Substitutions in a minibinder against an Emcibacter HK97 gp10 family phage protein

A tyrosine on a long helix of the target lay against both helices of the starting binder, a 94-residue design. The target was an HK97 gp10 family phage protein from Emcibacter, possibly a single domain of it. All structures and changes in binding came from computational modeling of the interface, and none was measured.

Target: MIEGQDKLQAGLAIARQDYENRLTAFVRGLATEIAAGARCRVYRNRKSENPSSPLAESIETVKQQNGYDVMASLSYAPYVEFGTSRMAAKPFLTPAAEEVKVRFQLSPESYGGGQ

Starting binder: DLSLRLELEISPKGGSLKLKLVIPKDKGNSKGMTIDEFFDDLLKKAEKKFKELKKEDEDEDDAVKKVLKEFKKEIDKFEKATFEQIEMQLDNLD

Modelled complex:
Amino acid sequence: MIEGQDKLQAGLAIARQDYENRLTAFVRGLATEIAAGARCRVYRNRKSENPSSPLAESIETVKQQNGYDVMASLSYAPYVEFGTSRMAAKPFLTPAAEEVKVRFQLSPESYGGGQ
Amino acid sequence: DLSLRLELEISPKGGSLKLKLVIPKDKGNSKGMTIDEFFDDLLKKAEKKFKELKKEDEDEDDAVKKVLKEFKKEIDKFEKATFEQIEMQLDNLD
């Protein structure tokens, strides 16, 4: 007597998984865009012509249990972002996040689907 | 409302700078409706509608299809609210 209810529950479970997949993909897309923008800003802020940047190369997205992190994993990264008494700030992560925020507000459909 | 958080966090542990994008699923950590709460409620409504269609002699497979189609629209509305919540949370990065 529960045969049709089993099909209903299975269908809703699939629909839930589809929703969670789309949400996860959307959040990953935000993180990816922020990481890319942050790397770009690190390179633009440099005076060096060295083709590699350890700070830029340390920037990655990391999947967590309930979200994503964008990390700059070098010990001096906070000092570059916020500066010190002896070094002017050259922010890279905060403005990258702000830029993605503005792009999302202008074109929310480009990050996910309102279906 | 969906309970979603976007958090900026500076972590001295390991000497890193970190931005966290968090999707809260738990009932106990926010003011809005969690994903668990939404889908639990949706299942209850879907089962009620299914029983009503069966009382009207609807074919079992057709009733399942009708209920899933109707509640896909509810899921789409919830998803739209999710993106609106994200937009609101992005203001917290300032």
């Amino acid at each position: 007597m529960i045969e049709g209810q089993d099909k209903l529950q299975a269908g809703l479970a699939i629909a839930r998984q589809d929703y969670e997949n789309r949400l996860t993909a959307f959040v990953r897309g935000l993180a990816t865009e922020i990481a890319a923008g942050a790397r770009c800003r690190v390179y633009r802020n440099r005076k060096s012509e060295n083709p590699s940047s350890p700070l830029a190369e340390s920037i990655e997205t990391v999947k967590q249990q309930n979200g994503y992190d964008v990390m700059a994993s070098l010990s001096y990264a906070p000092y570059v972002e916020f500066g010190t008494s002896r070094m002017a700030a050259k922010p890279f992560l905060t403005p990258a996040a702000e830029e993605v925020k503005v792009r999302f507000q202008l074109s929310p459909e480009s990050y996910g689907g309102g279906q | 409302d969906l309970s979603l958080r976007l958090e900026l966090e500076i972590s001295p542990k390991g000497g890193s700078l970190k931005l966290k994008l968090v999707i809260p699923k738990d009932k106990g950590n926010s003011k809005g409706m969690t994903i668990d709460e939404f889908f639990d409620d949706l299942l209850k409504k879907a089962e009620k509608k299914f029983k009503e269609l069966k009382k009207e002699d609807e074919d079992e497979d057709d009733a399942v299809k009708k209920v899933l189609k109707e509640f896909k629209k509810e899921i789409d509305k919830f998803e739209k609210a999710t993106f609106e919540q994200i937009e609101m949370q992005l203001d917290n990065l300032d």

That tyrosine, target Tyr19, met binder Ile35 and Phe39 of helix 1 and Phe78, Glu79 and Thr82 of helix 2. Elsewhere, binder strand 2 paired with the target strand spanning Gly67 to Ala72. Each candidate was compared with its parent, the best design up to that point.

1. L21I altered a strand 2 leucine that packed against target Leu30 and made a backbone hydrogen bond with Tyr68. In this variant, predicted recognition of the target was intact, and the parent was retained. Isoleucine kept the hydrogen bond and lay against target Val27 and Ala31, suggesting that either aliphatic shape suited this nonpolar patch.

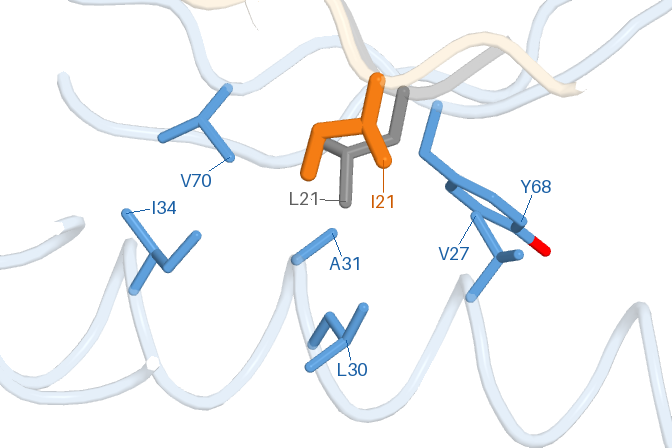
L21I near target Val27, Leu30, Ala31 and Tyr68, with the old side chain gray, the new one orange and target residues blue. Each close-up shows one of several predicted models, with close polar atoms joined by dashes; the text counts only contacts that most of the models share.

2. D61H and D91R replaced two helix 2 aspartates, the first salt-bridged to target Lys7, the second grazing target Lys101 and Gln105. Together they appeared binding-neutral in the model and were not kept. Binder His61 found no stable partner and Arg91 remained peripheral, so the salt bridge seemed dispensable, at least in this combination.

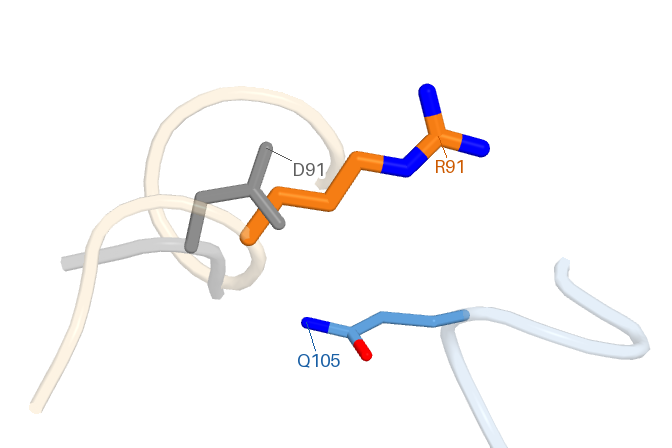
D91R near target Gln105, with the old binder overlaid on the new pose.

3. G15N and L17Q both fell in strand 2. Binder Gly15 had a backbone hydrogen bond to target Ser75, while Leu17 had one to target Ala72 and packed against Glu81, Phe82, Phe92 and Leu93. The pair was predicted to leave binding unaffected, and the parent stood. The asparagine rested against target Ser75. The glutamine preserved the backbone bond but packed only against target Phe82, and the contacts did not explain why this loss was tolerated.

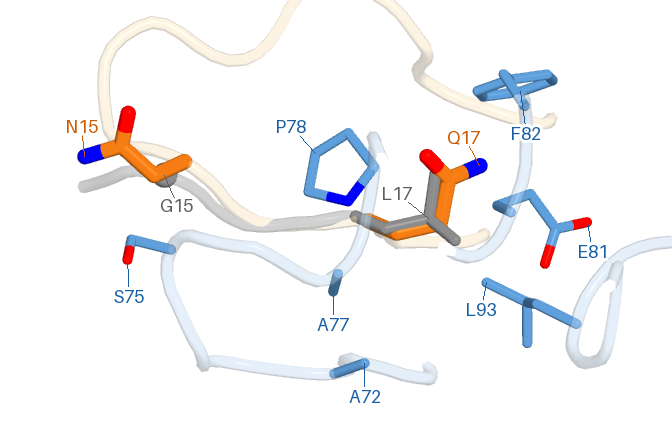
G15N and L17Q near target Ala72, Ser75, Phe82 and Leu93.

4. A46P changed a helix 1 alanine lying against target Leu8. The expected effect on affinity was detrimental, and the candidate was dropped. The proline touched target Leu12 instead, the pose shifted, and binder Leu17 lost its bond to target Ala72 and some of its packing. Proline lacks the amide hydrogen needed within a helix, and the resulting distortion may have reached the strand.

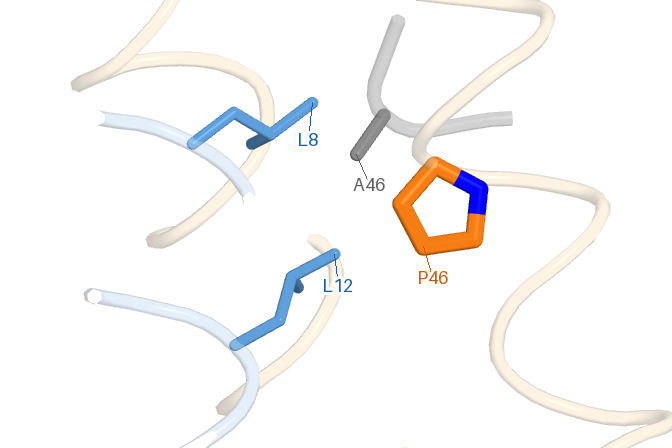
A46P beside target Leu8 and Leu12.

5. D91Y replaced the helix 2 aspartate that skimmed target Lys101 and Gln105. The modeled grip on the target was tighter than before, and this candidate became the parent. The tyrosine had no persistent contact itself. However, binder Phe83 and Ile86 took over target Phe104 from binder Glu87 and Leu90, and binder Met88 replaced Leu90 against target Lys101. Any benefit was therefore probably indirect, through resettling of the helix.

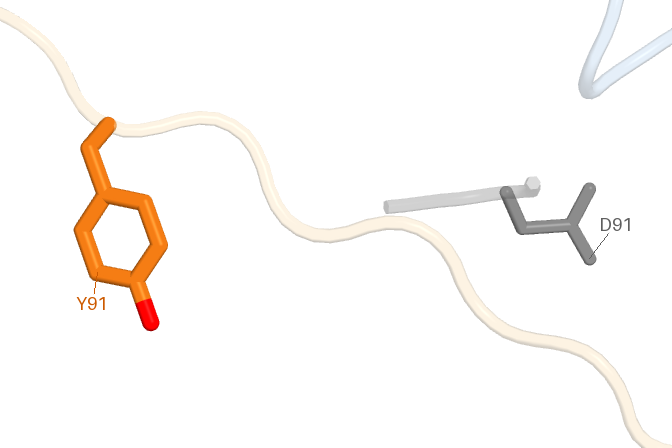
D91Y, with the old binder overlaid on the new pose and no target residue near enough to draw.

6. T82A shortened a helix 2 threonine that, in this parent, only brushed target Tyr19 and Leu23. The binder carrying it was predicted to match the parent, which was retained. Alanine still brushed target Tyr19, and small packing gains and losses occurred elsewhere. The threonine hydroxyl apparently contributed little.

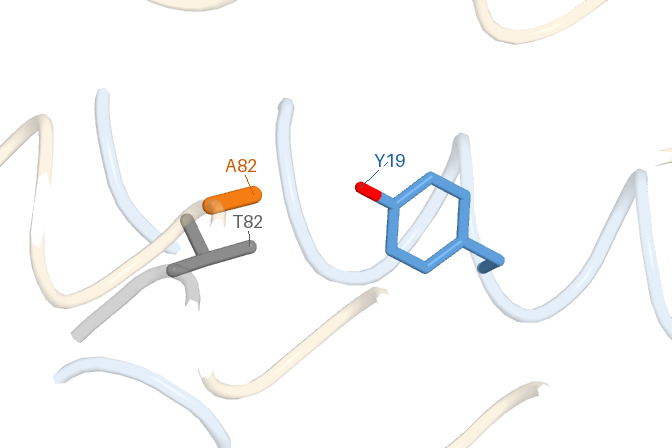
T82A beside target Tyr19, with the old binder overlaid on the new pose.

7. L21R put a charge in place of the strand 2 leucine, which now packed against target Val27, Leu30 and Ile34 and bonded to the Tyr68 backbone. Predicted recognition was poorer, and the substitution was discarded. The pose shifted, the arginine lay against target Phe82, and the backbone bonds to target Tyr68 and Ala72 disappeared. A patch that had accepted isoleucine probably could not bury a long, charged side chain.

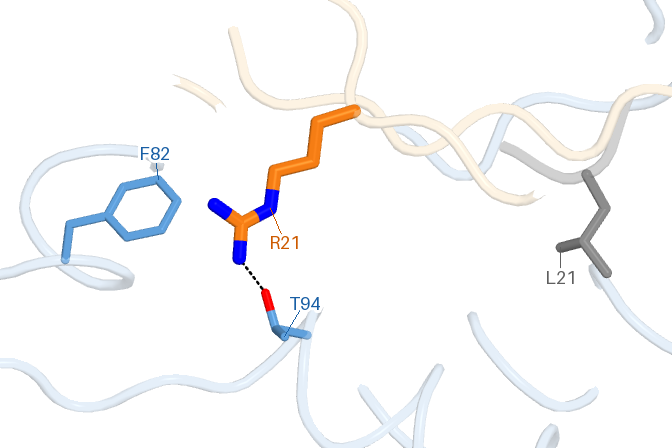
L21R with target Phe82 and Thr94, the old binder overlaid on the new pose.

8. L8A and L17F were combined. Binder Leu8, in strand 1, had no regular target contact, whereas binder Leu17 bonded to target Ala72 and sat among Ala77, Pro78, Glu81, Phe82, Phe92 and Leu93. Together they appeared to disfavor binding in the model and were not kept. The phenylalanine retained all those partners, and the alanine had none. Crowding of the pocket or weaker packing within the binder was possible, but the two could not be separated.

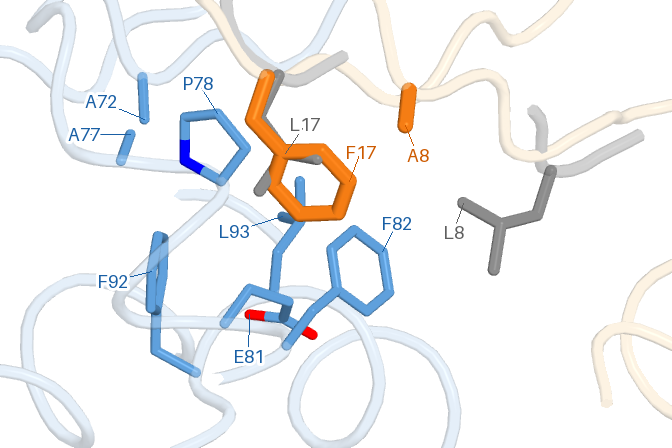
L8A and L17F, with target Ala72, Pro78, Phe82, Phe92 and Leu93.

9. V22P altered a valine at the end of strand 2 that made only glancing contact with target Asn66. It was predicted to enhance binding and was carried forward. The proline made only light contact with target Val27, Asn66 and Gly67, but binder Ile23 gained packing on target Thr24, and binder Pro24 on target Leu23. Restricting the backbone here may have seated the following loop against the target helix.

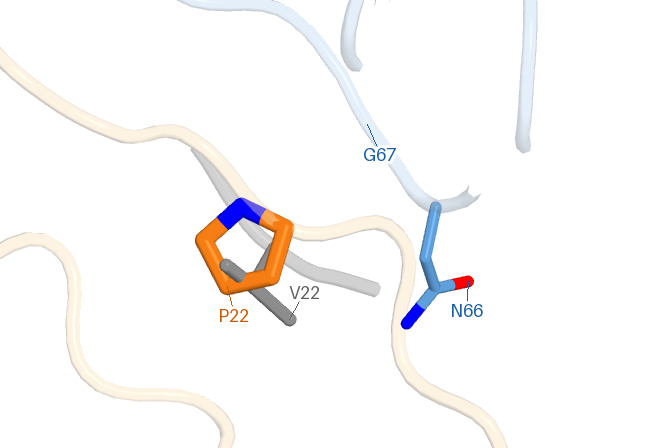
V22P near target Asn66 and Gly67.

10. K20R exchanged a strand 2 lysine that scarcely reached target Tyr68 and Asp69. The expected effect on affinity was detrimental, so the parent stayed. The arginine formed a salt bridge with target Asp69, and no losses were apparent elsewhere. The contacts thus offered no explanation for the outcome.

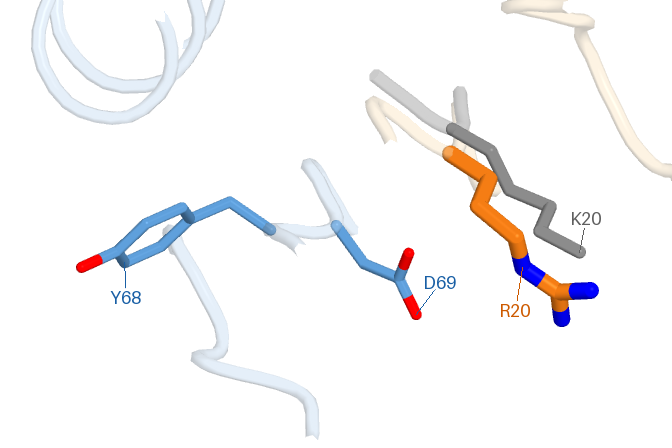
K20R beside target Tyr68 and Asp69.

11. F83M replaced a helix 2 phenylalanine packed against target Leu23 and Phe26. The modeled grip was looser than before, and the candidate was set aside. Methionine kept only target Phe26, leaving Leu23 to binder Thr82 and Ile86, while binder Tyr91 lost a contact it had acquired with target Lys101. A rigid ring probably covered this hydrophobic surface better than a flexible chain.

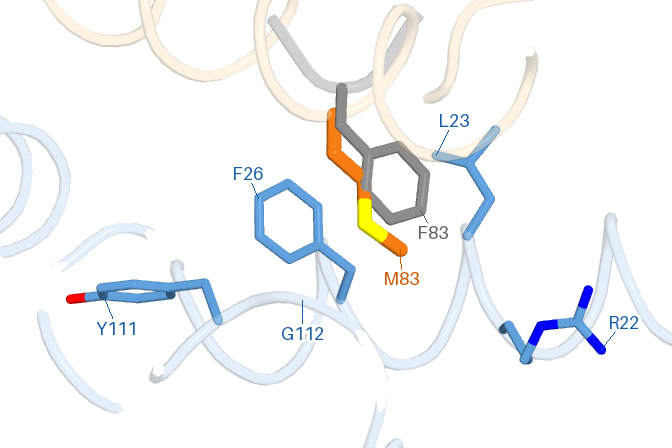
F83M near target Arg22, Leu23 and Phe26.

12. E60K reversed the charge of a helix 2 glutamate that touched target Glu3 and Gly4 and hydrogen-bonded to the Gly4 backbone. This binder was predicted to underperform the parent and was not kept. Lysine gained a salt bridge with target Glu3 but lost the Gly4 contacts. A carboxylate can accept hydrogen bonds from free amides at the start of a helix, which may have mattered more than an exposed ion pair.

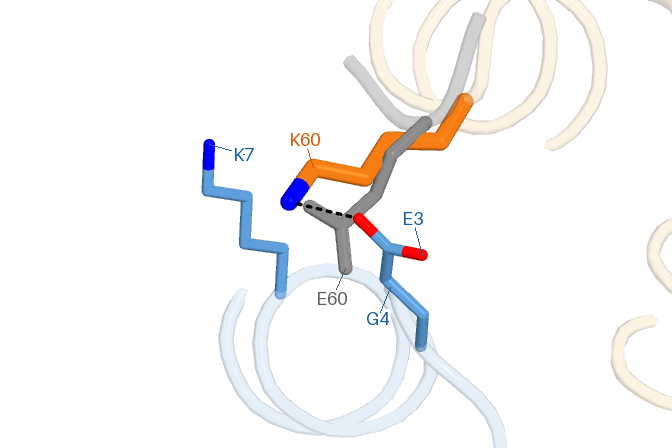
E60K near target Glu3, Gly4 and Lys7.

13. I35W and E79N changed two residues packed against target Tyr19, from helices 1 and 2 respectively. The glutamate also lay against target Arg22 and formed a salt bridge with it. Predicted recognition was poorer, and both were discarded. Both new side chains still touched target Tyr19, but the Arg22 interactions were gone, as was packing by binder Glu87 and Tyr91. The lost charge or the added bulk could have been responsible.

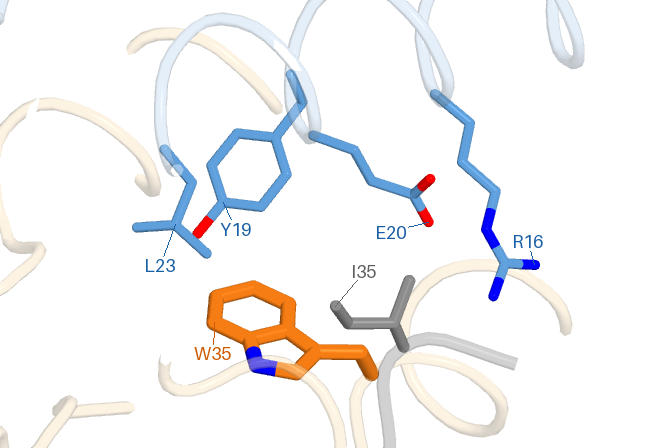
I35W near target Arg16, Tyr19, Glu20 and Leu23.

14. K72Q and M88D replaced two helix 2 residues, neither of which had a lasting target contact in this parent. Together they appeared to favor binding in the model, and both entered the parent. Binder Asp88 formed a salt bridge with target Lys101, while binder Gln72 lightly touched target Ala15 and Arg22. The ion pair and the removal of positive charge near target Arg22 were both plausible contributors, but neither was tested alone.

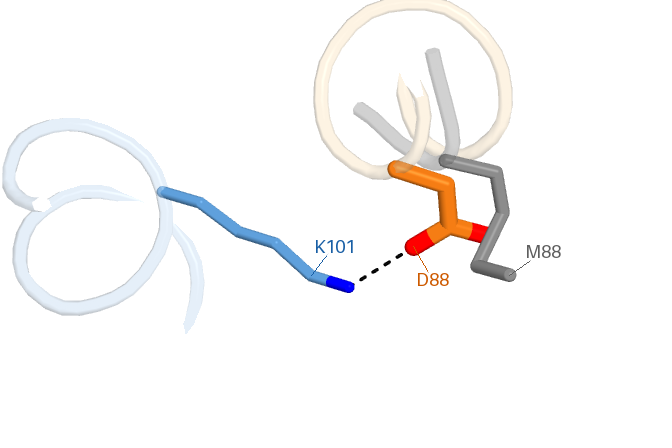
M88D beside target Lys101.

15. L17Q, now alone, replaced the strand 2 leucine bonded to target Ala72 and enclosed by the pocket around Pro78, Phe82, Phe92 and Leu93. It was predicted to impair binding, and the parent was retained. The glutamine held no stable contact, and the salt bridge from binder Asp88 to target Lys101 was lost. A polar amide probably suited this largely nonpolar pocket poorly, although its tolerance in candidate 3 indicated that the cost depended on the surrounding sequence.

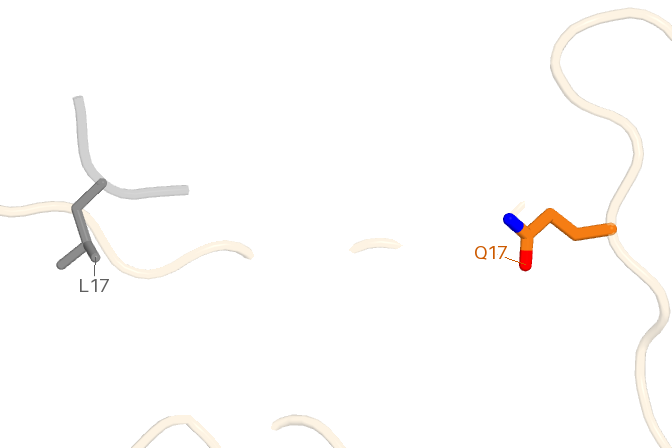
L17Q, with the old binder overlaid on the new pose and no target residue within drawing range.

16. F39W enlarged a helix 1 residue packed against target Arg16 and Tyr19, and E60D shortened the glutamate bonded to the target Gly4 backbone. The expected effect on affinity was strongly detrimental, and neither was kept. Tryptophan added a contact with target Ala15, while aspartate lost the hydrogen bond and sat near the like charge of target Glu3. The bridge to target Lys101 also disappeared. Crowding, charge repulsion or both may have unsettled the interface.

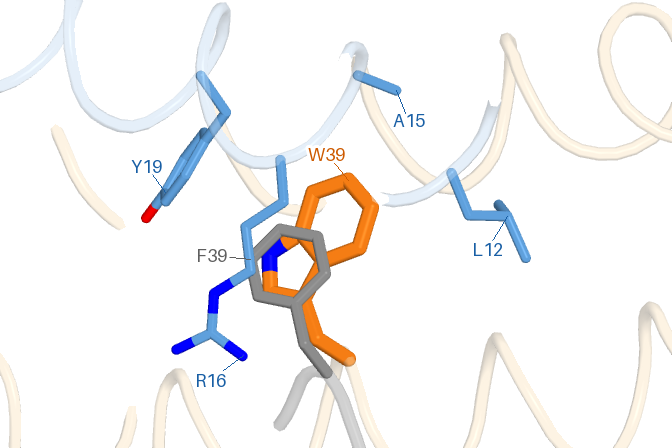
F39W near target Leu12, Ala15, Arg16 and Tyr19.

17. L6I altered a loop residue with no consistent target contact, and E87V a helix 2 glutamate packed against target Phe26, Lys101 and Phe104. The modeled grip was no tighter or looser than before, and the parent stood. Isoleucine reached target Thr94, and valine kept the glutamate's partners, suggesting that binder position 87 served mainly through nonpolar packing.

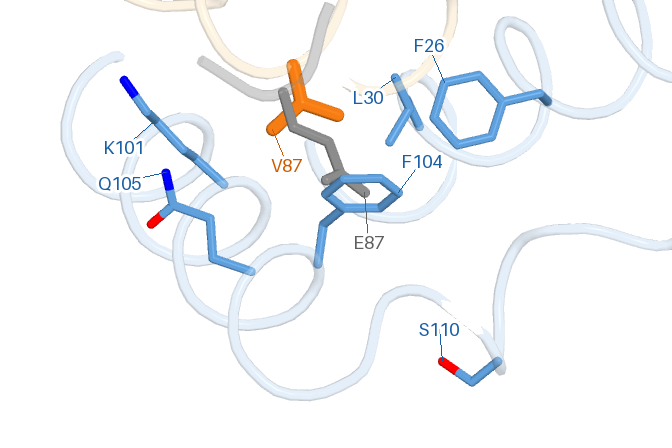
E87V near target Phe26, Lys101 and Phe104.

18. G15N, now alone, added a side chain to the strand 2 glycine, which in this parent only skirted target Leu74 and Ser75. This binder was predicted to underperform the parent by a wide margin and was dropped. The asparagine packed against target Pro78 and made a backbone bond with Ala72, normally the partner of binder Leu17, and the bridge to target Lys101 was lost. The strand may have been displaced here, although asparagine had been accommodated alongside L17Q in the earlier background of candidate 3.

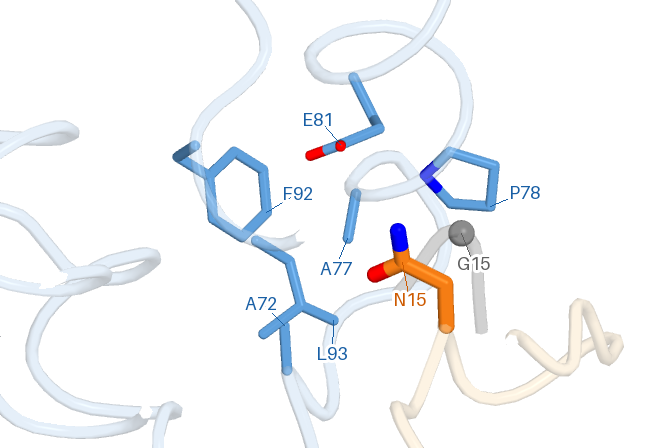
G15N near target Ala72, Ala77 and Pro78, with the old binder overlaid on the new pose.

The best design overall was candidate 14, carrying V22P, K72Q, M88D and D91Y. It was predicted to bind far better than the starting design, with a confidently modeled interface.

Final binder: DLSLRLELEISPKGGSLKLKLPIPKDKGNSKGMTIDEFFDDLLKKAEKKFKELKKEDEDEDDAVKKVLKEFQKEIDKFEKATFEQIEDQLYNLD

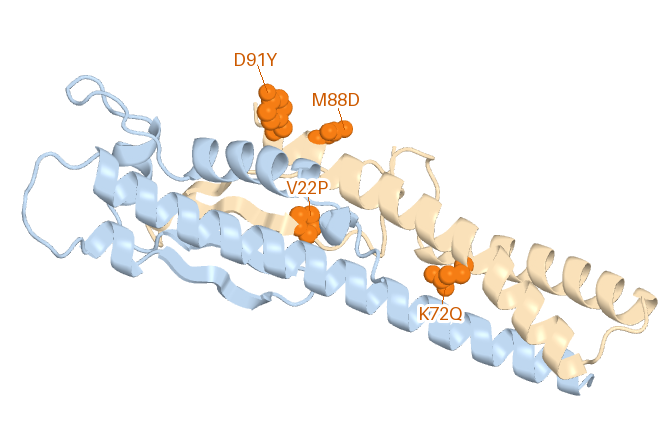
The final complex, with the target pale blue, the binder pale orange and side chains that differ from the start as orange spheres.

Overall, the predictions favored a binder strand paired with target Tyr68, Val70 and Ala72 and anchored by aliphatic side chains: leucine at binder positions 17 and 19, and leucine or isoleucine at 21. Glycine at 15 and proline at 22 suited its ends. On the binder helices, Ile35, Phe39 and Phe78 surrounded target Tyr19, and an aromatic ring was preferred at 83, against target Leu23 and Phe26. The favored designs held acidic residues at binder positions 60, 79 and 88, facing the target Gly4 backbone, Arg22 and Lys101, and a tyrosine at 91.

The predictions argued against charge at binder position 21, proline within helix 1, lysine at 60 and, in the final background, a polar amide at 15 or 17. Larger aromatics at 17, 35 and 39 fared poorly, though only in paired substitutions. A new salt bridge was not in itself enough, since those formed by K20R and E60K both accompanied weaker predicted binding.